A binder for this site on a MoaD/ThiS family protein faced a mixed chemical problem. The surface combined hydrophobic side chains on strands, loops bearing alanine, proline and isoleucine, and positive charges from a lysine and an arginine. Covering such a patch means displacing water from the greasy parts without leaving a charge stranded.

The target sequence: MNQIIKVKIAASRQWKELEFKAGMRVKDVLETLRYHPASIALTSLNGTQSDENAELKDGDELIFVPSIGGG

The starting binder, a nanobody (VHH): QVQLVESGGGLVQAGGTLKLSCAASGSTSGIDLMAWYRQAPGKQRELVASIDYDGTTIYADSVKGRFTISKDNAENTLYLRMNSLKPEDTAVYYCKAFFDEDDHLRAYWGQGTQVTVSS

Computed backbone of the complex, before any changes:
Amino acid sequence: MNQIIKVKIAASRQWKELEFKAGMRVKDVLETLRYHPASIALTSLNGTQSDENAELKDGDELIFVPSIGGG
Amino acid sequence: QVQLVESGGGLVQAGGTLKLSCAASGSTSGIDLMAWYRQAPGKQRELVASIDYDGTTIYADSVKGRFTISKDNAENTLYLRMNSLKPEDTAVYYCKAFFDEDDHLRAYWGQGTQVTVSS
């Protein structure tokens, strides 16, 4: 196990890798990347809609769909 | 620089099917993400589905399994195939396109197309 979470903003062409730590949640990822929760229209965890309180596992893939432009 | 025009909306009975189209024109080469949103009367606009430049799709739980987002890169057209429609799917459906420019996202909206599902 690489102890890694893969993350991107849906419009981005690059995945970011973050260190996974036991007990880590989606909101911890948002804080680490300095994204305001209000700027996210939808969170996808391994292809399924999720929320900021979901617990992560080693190797999870996280995609944030942005809500910019007042929508 | 980008114009989005939705079409394909209309009146349909519950259980029915519709296919929405969103034609993109102008400076479309920089579009990284396209999405469908919807807004029902008296409610906030909500994300329905998105498709990334690499074909990765994301769906809201309320439509997963019933709606399919797709795109035709050659025609710069986004689609939403809506099966098993319910009255609660009644809304104005909007196309949105995103550009990622130096960590600064820009977005463009279409004008919307009305979908009405009768019981």

Residues are numbered sequentially along each chain, not by an antibody scheme. All structures and outcomes here were computed, and none was confirmed by experiment. In each round, a script edited the best design so far, called the parent.

The starting model used all three of the nanobody's variable loops, CDR1, CDR2 and CDR3. Its framework took part too: L47 lay against target L42 and V65, while D61 and K64 formed hydrogen bonds with target Q49 and G47, respectively.

## Round 1: positions 52, 100 and 105

The edits were D to L at position 52, D to R at position 100 and L to A at position 105. Binder D52 had formed a salt bridge with target K8, D100 had no consistent partner, and L105 rested on target I68.

The variant was expected to be a much weaker binder, and it could not be placed reliably on the target. Losing a charge pair and a hydrophobic contact together was a plausible cause.

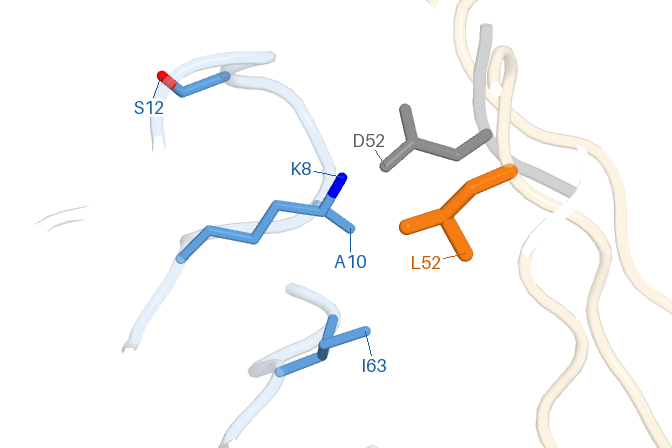
D to L at position 52, with the old side chain in gray, the new one in orange, and target K8, A10, S12 and I63 in blue. Dashes in these pictures mark polar contacts in a single prediction; the text goes by what most predictions agree on, which may be fewer bonds.

## Round 2: positions 33, 52 and 53

This round combined L to Y at position 33, D to I at position 52 and Y to Q at position 53. Binder L33 had touched target A10, A11 and P66, while D52 paired with target K8 and Y53 leaned on target R13.

The set was predicted to weaken binding sharply. No clear binding arrangement emerged. The salt bridge was again impossible, and tyrosine may have crowded the alanine loop, but the effects could not be separated.

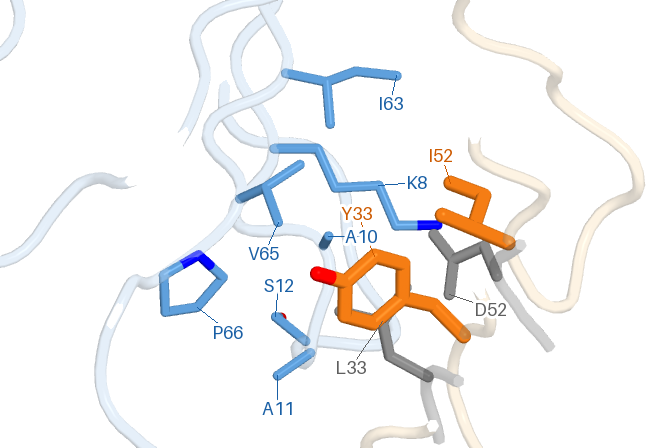
L to Y at position 33 and D to I at position 52, near target K8, A10, A11 and P66.

## Round 3: positions 32, 50 and 58

The edits were D to E at position 32, S to F at position 50 and I to F at position 58. Binder D32 had touched target A11 and formed a salt bridge with R13. Binder S50 grazed target V65, and I58 lay across target S44, I63 and V65.

Together they were predicted to be very harmful, and the modelled complex was too uncertain to read. Two new aromatic rings may have been too bulky against the target's strands.

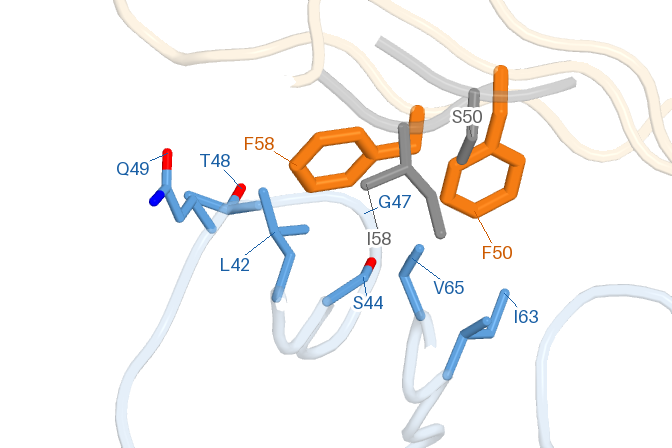
I to F at position 58 and S to F at position 50, with target L42, S44, I63 and V65.

## Round 4: position 50

The only edit was S to I at position 50, where the binder's serine had just reached target V65.

It was predicted to weaken binding, and gave no trustworthy placement. Isoleucine beside valine sounds like a natural match, but a branched side chain probably needed more room than the serine occupied.

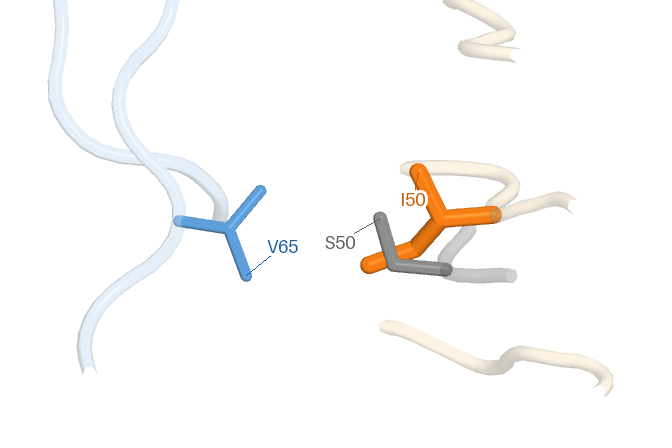
S to I at position 50, beside target V65.

## Round 5: position 98

The edit was F to E at position 98 in CDR3, whose ring had rested against target P66.

This variant was expected to be a weaker binder than the parent. Its contacts could not be assigned. Aromatic rings sit well against proline, so swapping one for a charge likely removed nonpolar contact that this parent needed.

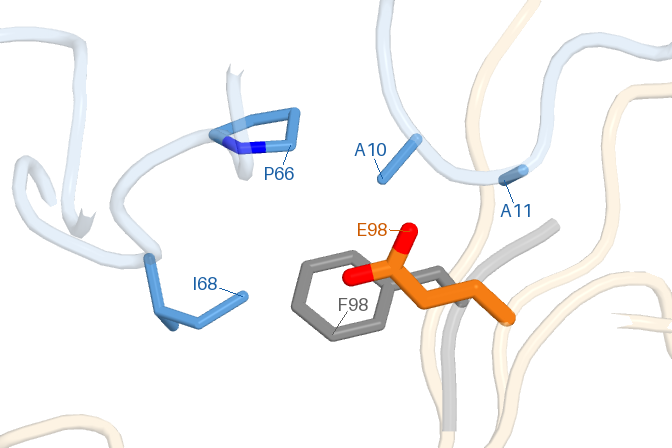
F to E at position 98, with target A10, A11, P66 and I68.

## Round 6: positions 33, 52 and 56

The edits were L to I at position 33, D to E at position 52 and T to R at position 56. Binder L33 had covered target A10, A11 and P66, D52 paired with target K8, and T56 brushed target I63.

The combination was predicted to be very harmful, with no dependable fit to the target. Two edits preserved chemistry while altering shape, and the third put a long cation near a hydrophobic residue. Any of them could have been responsible.

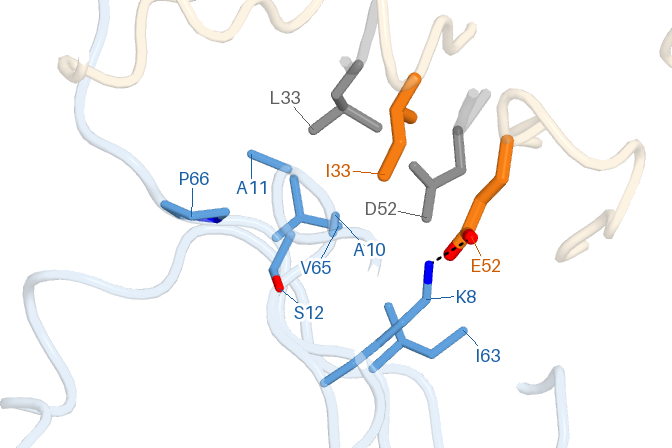
D to E at position 52 and L to I at position 33, near target K8, A10, A11 and P66.

## Round 7: position 30

The edit was G to S at position 30, a CDR1 residue without a lasting target contact.

It was predicted to be harmless, leaving binding about the same. Serine found no regular partner either, which likely explained the indifference. The edit was not kept, and the starting design remained the parent.

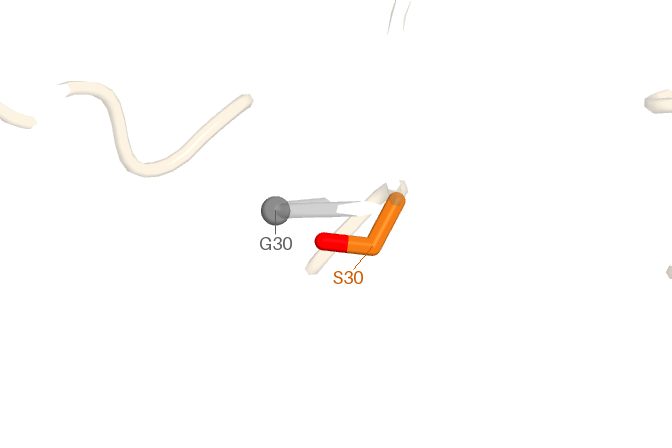
G to S at position 30, with no target residue near enough to draw.

## Round 8: positions 100, 105 and 106

CDR3 received D to L at position 100, L to I at position 105 and R to T at position 106. Of the old residues, only L105 had consistently touched the target, at I68.

The set was predicted to strengthen binding, and all three edits entered the new parent. Binder L100 now reached target A11 and S12, I105 met target P66, and T106 had no regular partner. Elsewhere, binder D54 lost its salt bridge with target K8. Wider nonpolar coverage of the target's loops may have outweighed that loss, though no edit was tested alone.

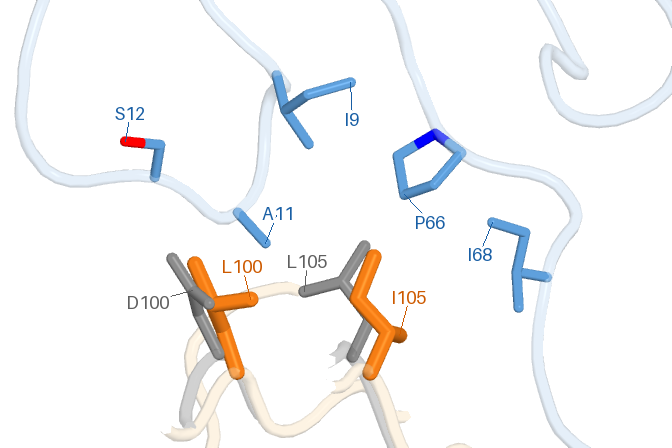
L to I at position 105 and D to L at position 100, with target A11, S12, P66 and I68.

## Round 9: positions 32, 52 and 58

The edits were D to S at position 32, D to Y at position 52 and I to V at position 58. The two aspartates had paired with target R13 and K8, respectively, and the isoleucine sat on the target's strands.

The result was expected to be a far weaker binder, and its position on the target was unresolved. Removing both charge partners was a likely contributor, although the smaller valine may also have cost contact.

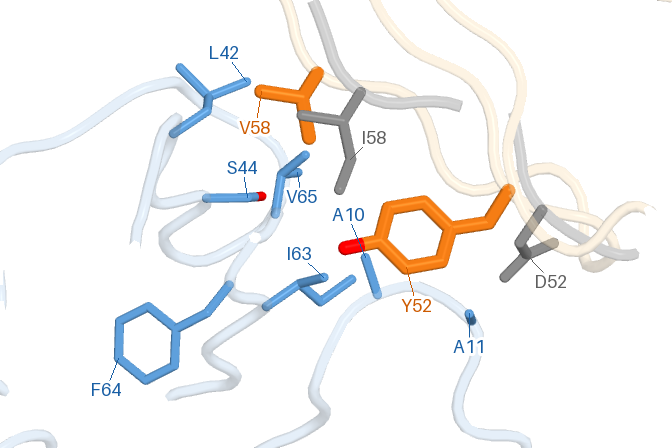
I to V at position 58 and D to Y at position 52, near target A10, S44, I63 and V65.

## Round 10: position 98

The edit was F to W at position 98, where the binder's phenylalanine still touched target P66.

It was predicted to weaken binding greatly, and no convincing complex formed in the model. Tryptophan kept the aromatic character, so its larger double ring was the likelier problem.

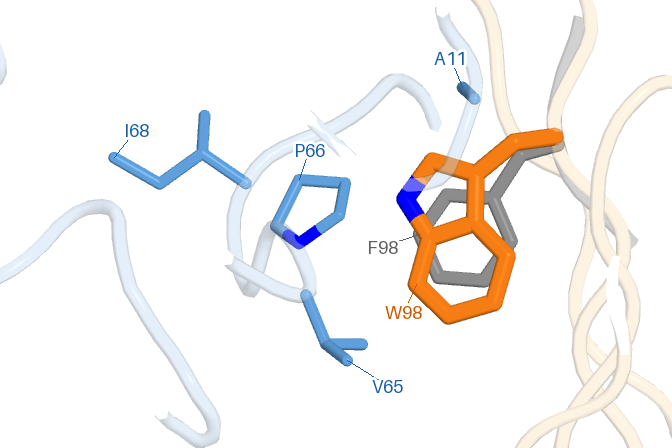
F to W at position 98, with target A11, V65, P66 and I68.

## Round 11: positions 53, 100 and 105

This round made Y to F at position 53, L to W at position 100 and I to Y at position 105. Binder Y53 had contacted target R13, L100 met target A11 and S12, and I105 met target P66.

The trio was predicted to be very harmful. Yet each new residue kept those partners, and W100 added target I9, so the contacts alone did not explain the result. The binder shifted on the target, perhaps to accommodate the larger rings.

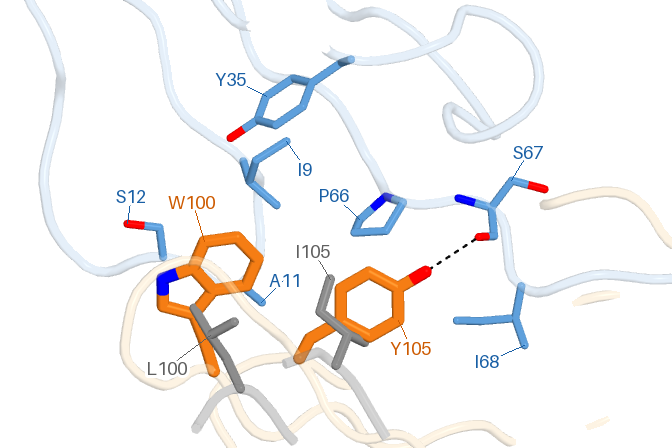
I to Y at position 105 and L to W at position 100, with target I9, A11, S12 and P66.

## Round 12: positions 52, 96 and 98

The edits were D to G at position 52, K to R at position 96 and F to L at position 98. In the parent, D52 paired with target K8, K96 hydrogen-bonded to the backbone of target S67, and F98 touched target P66.

Binding was predicted to weaken severely, and the new contacts were uncertain. Glycine could not maintain the salt bridge, which offered one explanation, but the CDR3 edits may have contributed.

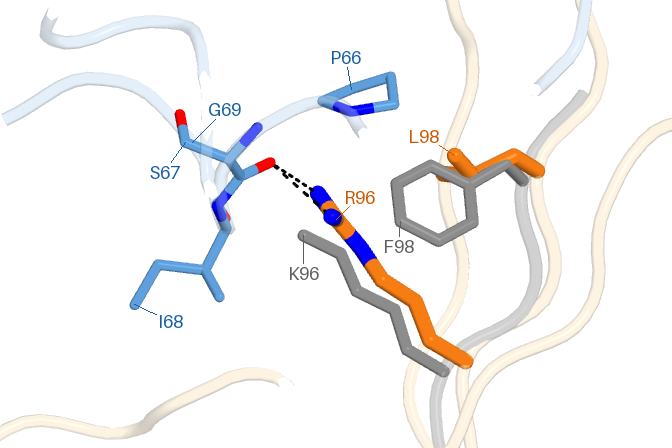
K to R at position 96 and F to L at position 98, beside target P66, S67, I68 and G69.

## Round 13: position 98

The edit was F to E at position 98, again replacing the ring that lay against target P66.

It was predicted to be helpful, and the variant became the parent. Binder E98 only skimmed target A11 and I68, but binder K96 and A107 both settled against I68. Meanwhile, binder I58 lost touch with target V65.

The same edit had been predicted to be harmful in round 5, and the two parents differed only at positions 100, 105 and 106. With L100 and I105 covering the target's loops, the ring may have become dispensable, and its removal may have let CDR3 close around target I68.

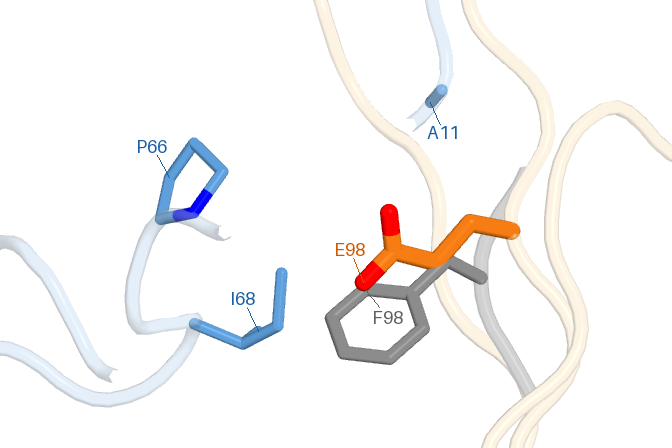
F to E at position 98, with target A11, P66 and I68.

## Round 14: position 107

The edit was A to V at position 107, where the binder's methyl group sat against target I68.

The variant was expected to be a much weaker binder and had no well-defined placement. Valine adds just two carbons, which suggested a close fit with little spare room.

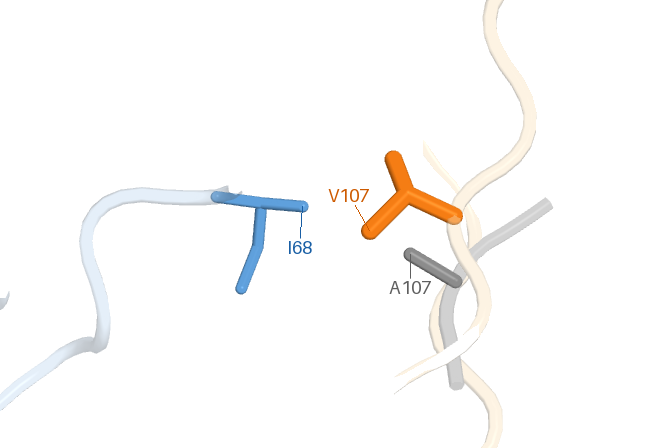
A to V at position 107, beside target I68.

## Round 15: position 33

The edit was L to Y at position 33. In this parent, the leucine touched target A10 and A11.

It was predicted to be very harmful, leaving the binding geometry unclear. Unlike round 2, this isolated the tyrosine. Its long ring and polar hydroxyl probably fitted poorly against the small, nonpolar alanines.

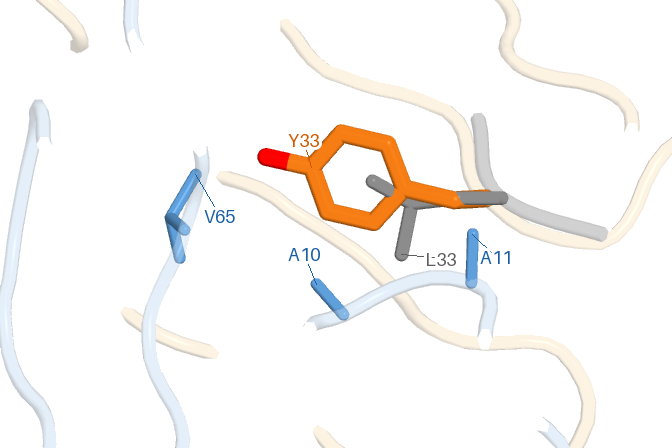
L to Y at position 33, with target A10, A11 and V65.

## Round 16: position 32

The edit was D to E at position 32, whose aspartate touched target A11 and paired with target R13.

It was predicted to weaken binding sharply, and no reliable arrangement was found. Because the charge was unchanged, the extra methylene was the likely cause, perhaps by carrying the carboxylate out of position.

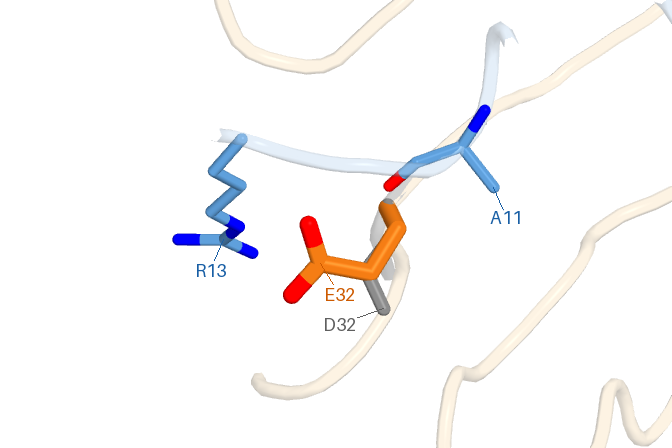
D to E at position 32, laid onto the parent's pose, with target A11 and R13.

## The resulting design

The best design came from round 13: QVQLVESGGGLVQAGGTLKLSCAASGSTSGIDLMAWYRQAPGKQRELVASIDYDGTTIYADSVKGRFTISKDNAENTLYLRMNSLKPEDTAVYYCKAEFLEDDHITAYWGQGTQVTVSS

It carried F to E at position 98, D to L at position 100, L to I at position 105 and R to T at position 106. It was expected to be a much stronger binder than the starting nanobody, although confidence in its modelled interface was only moderate.

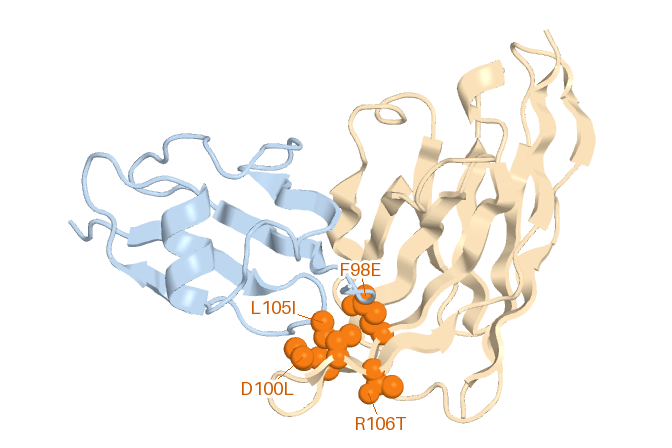
The whole final complex, with the target in pale blue, the binder in pale orange and the side chains that differ from the start as orange spheres.

## What this target wanted

The predictions favored aspartates at binder positions 32 and 52, facing target R13 and K8, with Y53 alongside R13. Even glutamate was disfavored at position 32. Every replacement at position 52 fared badly, though always in company with other edits.

Around those charges, the favored design used modest aliphatic side chains: L33 on target A10 and A11, L100 on target A11 and S12, I105 on target P66 and I68, and a small A107 beside K96 on target I68. Binder L47 and I58 covered the strands, with a small serine at position 50. The framework contacts of L47, D61 and K64 persisted but were never tested.

The main thing to avoid was added bulk, which was predicted to be harmful in single edits at binder positions 33, 50, 98 and 107. Glutamate at position 98 was favored only after the rest of CDR3 had changed, so that position was best judged together with its neighbors.